The target is a Rieske (2Fe-2S) domain protein from Pseudomonadota.

Target sequence: MSWIKTIETARLADEGVACAEAAGRRIAFYEVEGEFFATDDLCTHGRAFLSDGYLDGHMIECPLHQGLFDVRTGAPCGAPCTEAIRTYPVRVEDGVLHVMVEEG

Starting nanobody (VHH), numbered sequentially along the chain: QLQLVESGGGLVQAGGSLRLSCTASGFTRAMGWFRQGPGKEREFVASIIWSSGIANYADSVKGRFTISRDNAKNTLYLQMNSLKSEDTAVYYCAALRPGVRPFSPDPELYAYWGKGTRVTVSS

This is the structural model for those sequences.
């Protein structure tokens, strides 16, 4: 496990969500009320990315199936979603997001 | 400020096909096509998330129209098949405002618009 430097927090200004790659994984970052969160970007229902979706409060809406996930926990919020999305620890250093990811 | 330029409009017989293009100085997260028929309000036709290519369509065009994009050419397309007289309109390319849901049919949520290209479908 290691902290991986990714994107600047400014990338979150317009939509509150943006994607990045870390250790071969596609990660979605979120900014909500000055706090930062990270999940896998690929929605559990398939071929859509959460970073293309709609962030409202702490809920990220998948653009394809409108499934909702709490960005703090990855928990699905109602049917049809029953599978949680994976979350990752995040920190900010010098305006840049870092994510803790298991290598390999 | 984004500048959007539509092309490809024209006169076509009912049942025919036409492809519209929109070139732009830049794109937002989602792009769309709207149309305005004679005496009507501007209505949603289709939208696409630029990065993923995921699309949404108005019910009136599903199965007949296909929205697509070509990142290398910075170009948005609308392929229109099985055209009907009801498809006669000025077609507009539009770019979605930041911070809103990507498949909104509401034209007020689009911040940038082209000048339009006219499509006339004759019987």

All structures and changes in binding described here are predictions, not measurements.

Introduce S51T and G99E, and the result is a large decline in predicted binding. In the starting binder, Ser51 hydrogen-bonds to target Asp52, and the Gly99 backbone to target Glu15. The variant cannot be placed reliably on the target. A glutamate beside Glu15 may be repelled, but the effects of the two swaps cannot be separated. The starting sequence remains the working design.

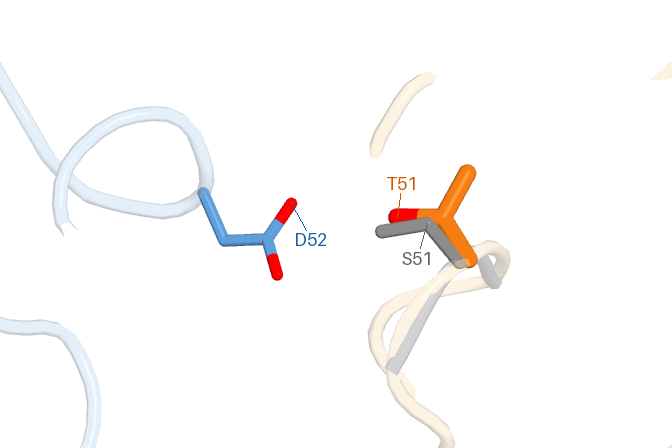
S51T near target Asp52, overlaid on the earlier design's pose, with the old side chain gray, the new one orange and the target blue. Only one of the repeated predictions is pictured each time, with dashes for its possible hydrogen bonds; the discussion ignores those that don't recur across predictions.

In the R29K variant, predicted recognition of the target is better. Like the arginine, binder Lys29 forms a salt bridge with target Glu15 and a hydrogen bond to the target's Gly53 backbone, but its packing shifts from Glu15 to Asp52. Elsewhere, binder Pro102 meets target Pro63, and binder Ser52 loses its hydrogen bond to target Asp52. The shorter cation may fit better between these acids. R29K is kept.

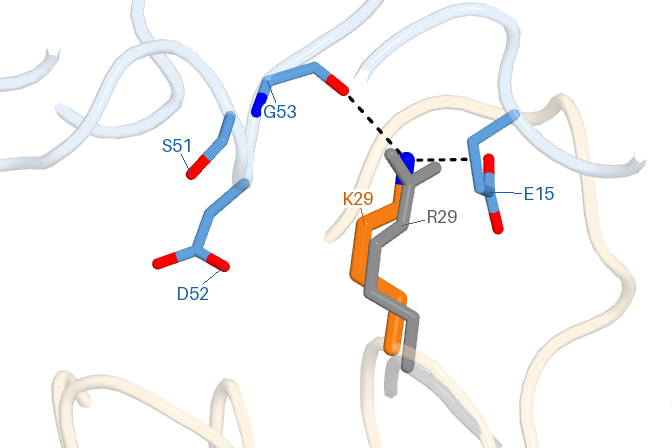
R29K with target Glu15, Ser51, Asp52 and Gly53.

Pairing S51Y with R101L makes predicted binding much weaker. The swaps replace binder Ser51, which bonds to target Asp52, and binder Arg101, which lies against target Tyr54 and forms a salt bridge with target Glu61. No dependable binding mode emerges. Crowding by tyrosine or loss of the charge could be responsible, and both swaps are dropped.

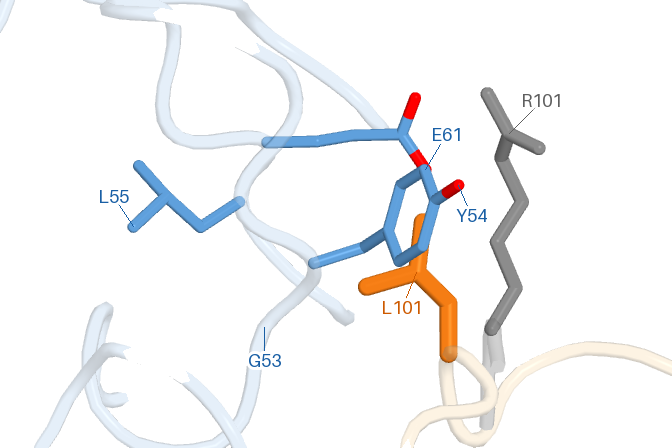
R101L overlaid on the earlier design's pose, with target Gly53, Tyr54, Leu55 and Glu61.

The binder is altered by G99R, and its modelled grip tightens. Glycine offers only a backbone hydrogen bond to target Glu15. Arginine keeps that bond, rests against target Asp14 and Glu15, and hydrogen-bonds to the backbone of target Ala13 and Asp14. A long, positive side chain plausibly suits this acidic loop. G99R joins the working design.

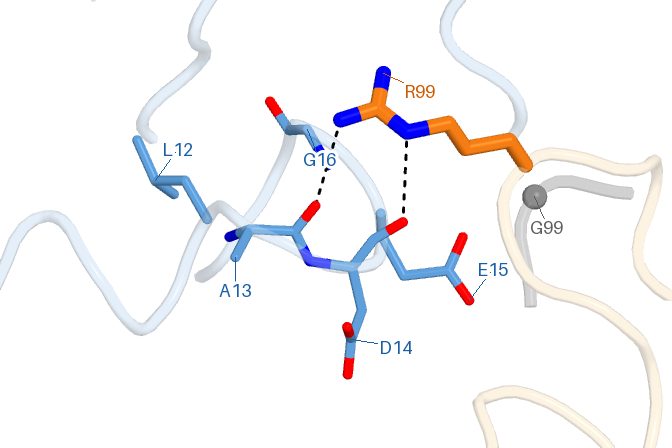
G99R beside target residues Leu12 to Gly16.

The variant with P105T and D106G should bind more tightly than the working design. Neither binder position has a lasting contact with the target before or after, so contacts do not explain the gain. Removing a negative charge or changing the loop's flexibility might help, though neither swap can be credited alone. Both are carried forward.

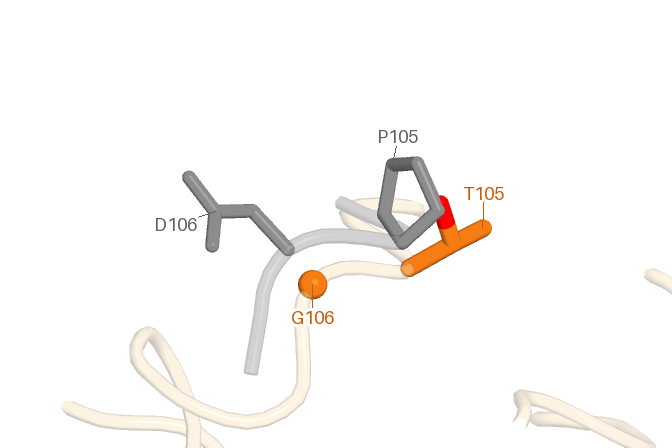
P105T and D106G, with no target residue close enough to draw.

As for R99Y, the binder is predicted to hold the target far more loosely. Tyrosine retains the arginine's contacts with target Ala13, Asp14 and Glu15 and adds a hydrogen bond to the Glu15 backbone, while binder Ile54 loses touch with target Leu64. The contacts say little about so large a drop, which may reflect the loss of positive charge beside the acidic loop. Arg99 stays.

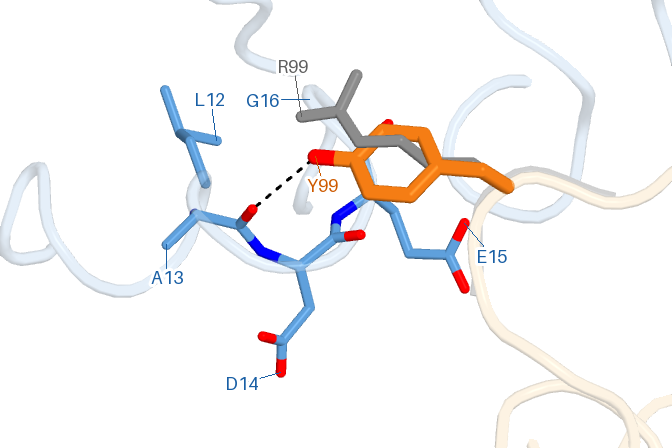
R99Y beside target residues Leu12 to Gly16.

Introduce L109S, and there is essentially no shift in predicted binding. Neither leucine nor serine at this binder position engages the target steadily. Binder Ile54 again slips off target Leu64, here without evident cost, which suggests that contact is a minor one. The working design keeps Leu109.

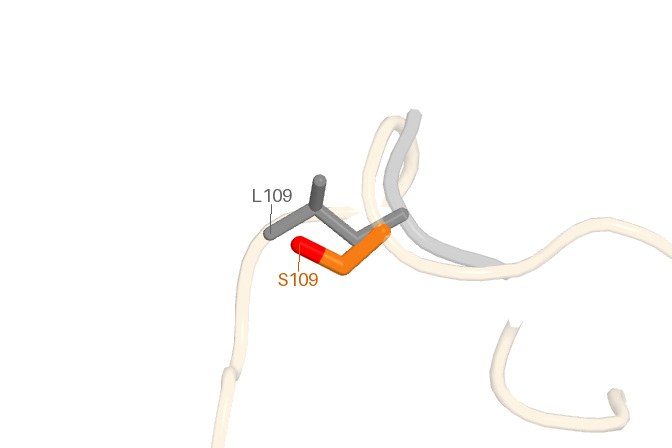
L109S, with no target residue near enough to show.

In the R99H variant, computed recognition of the target is poorer. Histidine preserves the contacts with target Glu15 and the hydrogen bond to the target's Asp14 backbone, but gives up the packing against Asp14 and the bond to target Ala13. Shorter and mostly neutral, it probably complements this loop less well than arginine. The swap is discarded.

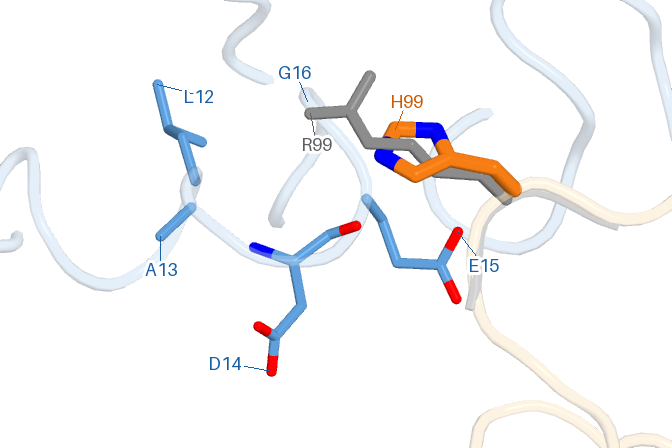
R99H with target Ala13, Asp14, Glu15 and their neighbors.

R101I makes predicted binding much weaker, and the model finds no trustworthy placement for the variant. Binder Arg101 lies along target Tyr54 and Glu61 and pairs with the glutamate's charge. A short, branched hydrocarbon has neither that reach nor that charge. Because this swap comes alone, it points to Arg101 as an anchor, and the arginine is retained.

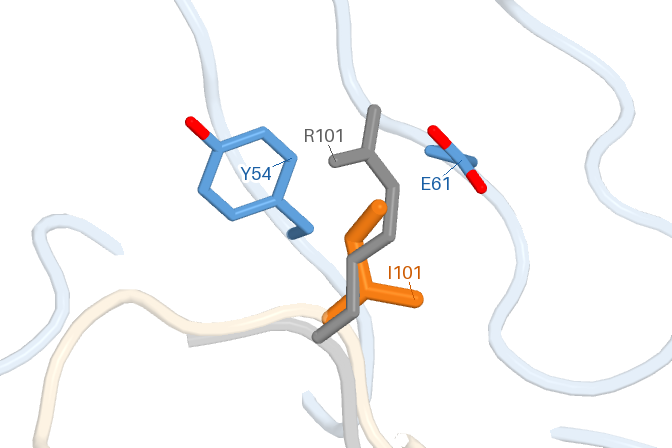
R101I with target Tyr54 and Glu61.

The binder is altered by P98K, and its predicted grip stays about as it was. Proline rests against target Asp14, and lysine does the same while adding a salt bridge. Binder Ser52 also regains its hydrogen bond to target Asp52, while binder Ile54 leaves target Leu64. The new charge pair may only offset the loss of proline's rigidity. Pro98 remains.

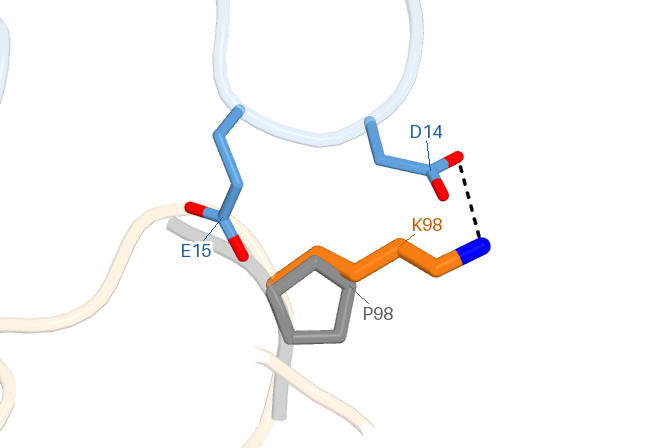
P98K with target Asp14 and Glu15.

The I54F variant should bind about as well as the working design. Binder Ile54 touches target Leu64, and the larger phenylalanine reaches target Arg47 as well. There appears to be room for a ring here, but little reward for the extra contact. The swap is not adopted.

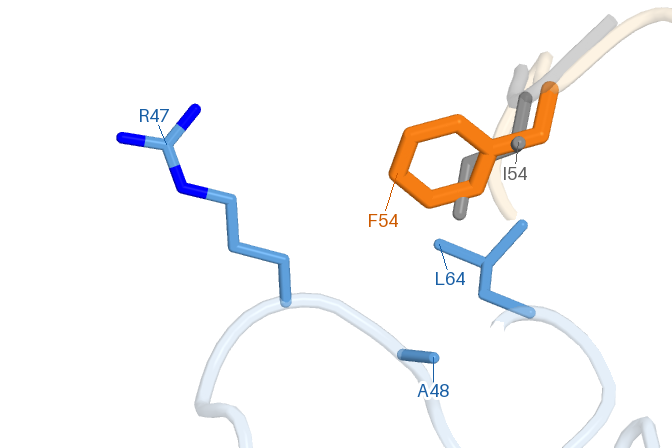
I54F with target Arg47, Ala48 and Leu64.

As for I49L, predicted binding is much like that of the working design. Binder Ile49 sits against target Asp52, and leucine extends that contact to target Pro63. Binder Ser51 switches its hydrogen bond from target Asp52 to target Arg26, and binder Pro102 picks up target Gly53. These rearrangements seem to balance out, and Ile49 stays.

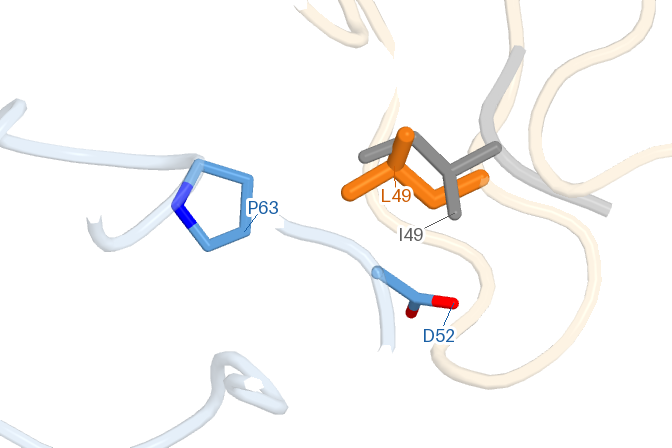
I49L with target Asp52 and Pro63.

Introduce P102R, and predicted binding declines sharply. Binder Pro102 makes a nonpolar contact with target Pro63, whereas the arginine variant yields no reliable complex from which to read contacts. A charged side chain may be a poor partner for that proline, even with acidic target residues nearby. The working design is unchanged.

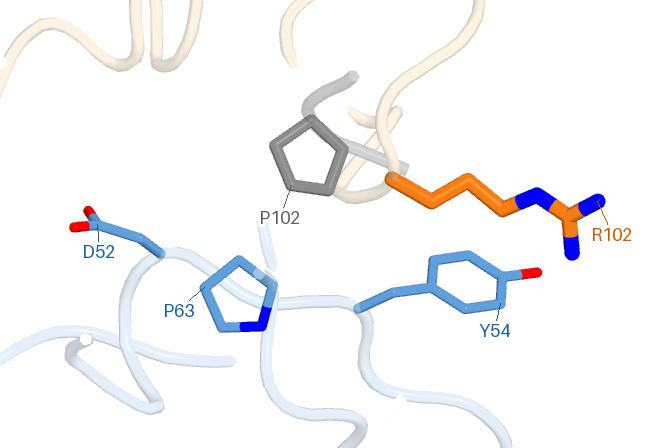
P102R overlaid on the earlier design's pose, with target Asp52, Tyr54 and Pro63.

In the R101H variant, predicted recognition is far poorer. Histidine still lies against target Tyr54, but at target Glu61 a hydrogen bond replaces the arginine's salt bridge and packing. A polar contact apparently cannot stand in for a full charge pair here. The binder keeps Arg101.

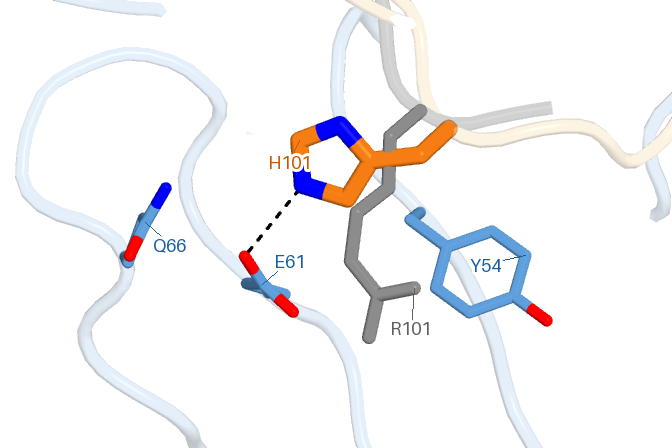
R101H with target Tyr54, Glu61 and Gln66.

Together, T28S and K29R make predicted binding weaker. Binder position 28 has no persistent target contact with either side chain. Arg29 reproduces the lysine's contacts with target Glu15, Asp52 and Gly53, so the contacts leave the decline unexplained. The result agrees with the earlier round favoring lysine, although T28S may contribute. Neither swap is kept.

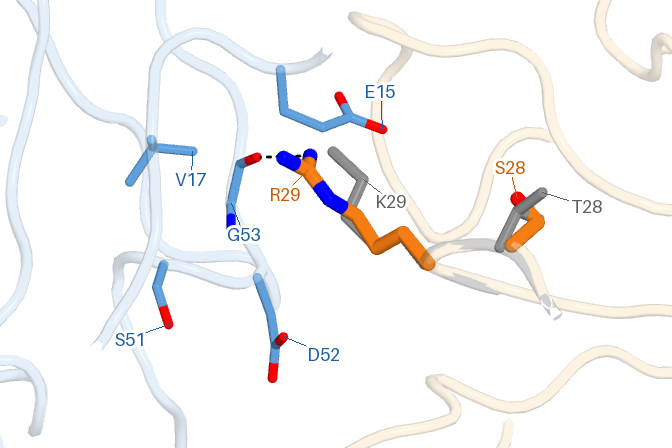
K29R and T28S with target Glu15, Val17, Ser51, Asp52 and Gly53.

The binder is altered by R101Y, and its modelled grip loosens greatly, leaving no convincing binding mode. In principle an aromatic ring could replace the arginine's packing against target Tyr54, but it cannot form the salt bridge with target Glu61. As with isoleucine and histidine, the missing charge is a likely cause. Arg101 again stays.

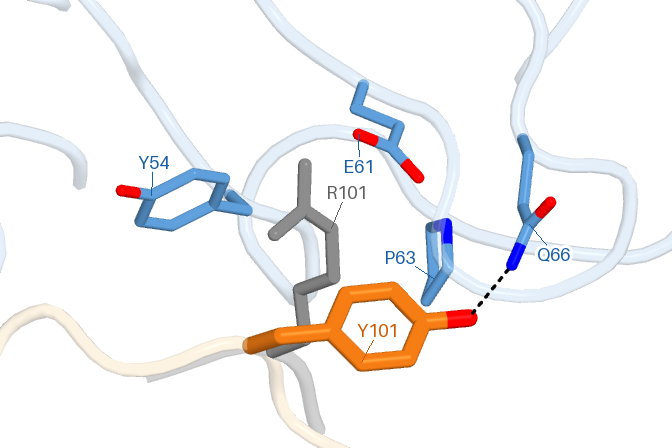
R101Y with target Tyr54, Glu61, Pro63 and Gln66.

The P102W variant should bind more tightly than the working design. Tryptophan keeps the proline's packing against target Pro63 and adds a hydrogen bond to that residue's backbone. Binder Phe103 now meets target Gln66, while binder Arg99 loses its bond to the target's Ala13 backbone. The indole's broad nonpolar face and hydrogen-bond donor may explain why it suits a site where arginine does not. P102W is carried forward.

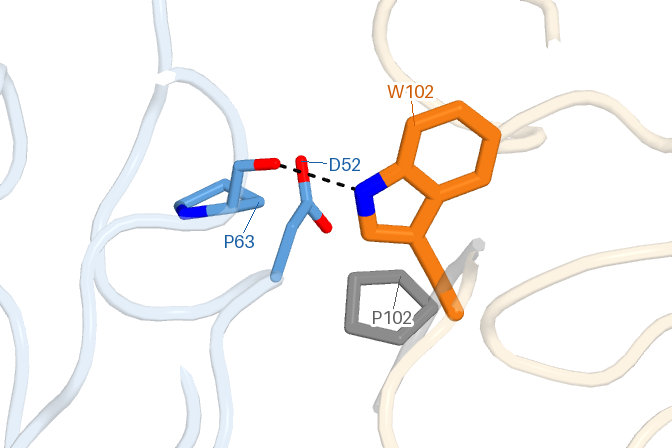
P102W with target Asp52 and Pro63.

As for R99Y, now alongside Trp102, the binder is predicted to hold the target more loosely. Tyrosine keeps the arginine's contacts with target Asp14 and Glu15, adds packing against Asp14, and hydrogen-bonds to the backbone of target Ala13 and Gly16. Its poorer showing despite these additions again suggests that charge matters more at this loop. Arg99 is retained.

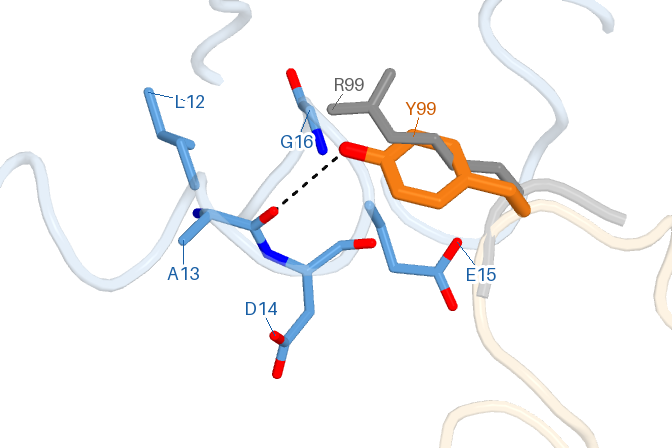
R99Y with target Leu12, Ala13, Asp14, Glu15 and Gly16.

Introduce R99G and W102P, restoring the starting residues at both positions, and predicted binding falls steeply. Binder Gly99 keeps only its backbone bond to target Glu15, and binder Pro102 touches target Pro63 without a hydrogen bond. Binder Phe103 loses target Gln66, and binder Ile54 moves from target Leu64 to Ala48. The loss cannot be divided between the swaps, but it fits the separate gains from G99R and P102W. Both reversals are dropped.

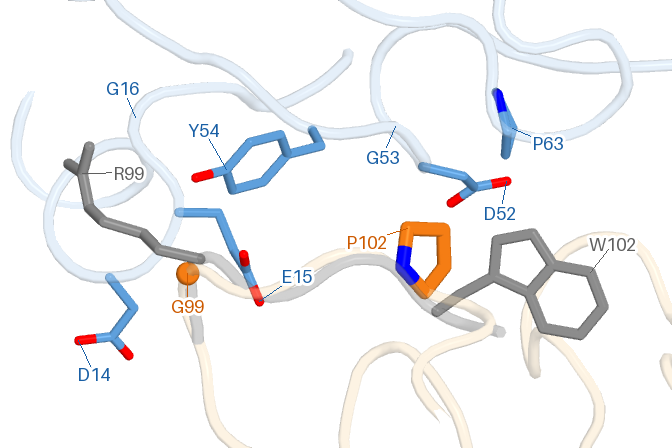
R99G and W102P with target residues including Asp14, Glu15, Asp52 and Pro63.

The best design overall carries R29K, G99R, P102W, P105T and D106G. It is predicted to bind far better than the starting nanobody, and its interface is modelled with confidence.

Final sequence: QLQLVESGGGLVQAGGSLRLSCTASGFTKAMGWFRQGPGKEREFVASIIWSSGIANYADSVKGRFTISRDNAKNTLYLQMNSLKSEDTAVYYCAALRPRVRWFSTGPELYAYWGKGTRVTVSS

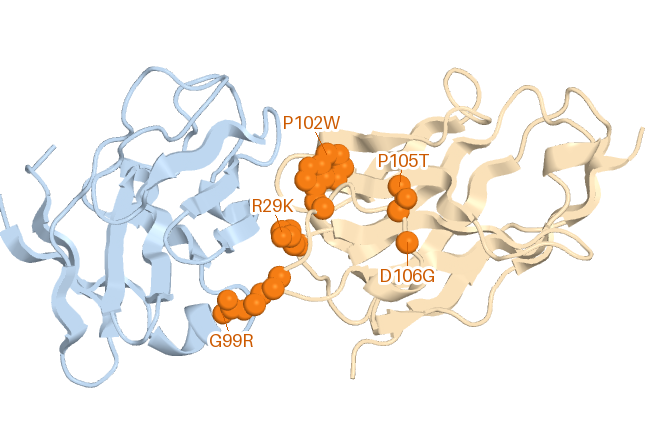
The whole final complex, with the target pale blue, the binder pale orange and the side chains that differ from the start as orange spheres.

The predictions favor a binder that meets this target's acidic residues with well-placed positive charges. Binder position 101 needs arginine, lying against target Tyr54 and paired with target Glu61. Position 99 does best with arginine along the target's Asp14 and Glu15 loop, and position 29 prefers lysine to arginine between target Glu15 and Asp52. At position 102, the favored side chain is tryptophan, which both covers target Pro63 and bonds to its backbone, with binder Phe103 resting on target Gln66.

Binder positions 49, 54, 98 and 109 accept the swaps tried without predicted gain, while Thr105 and Gly106 help as a pair despite making no steady contact. Binder Ser51 is reasonably left bonded to target Asp52, although it is never changed alone. The predictions argue against uncharged replacements at binder positions 99 and 101, against arginine at 102 and, less certainly, against an acid at 99. Extra contacts alone do not ensure better predicted binding, especially when they cost a positive charge beside the target's acids.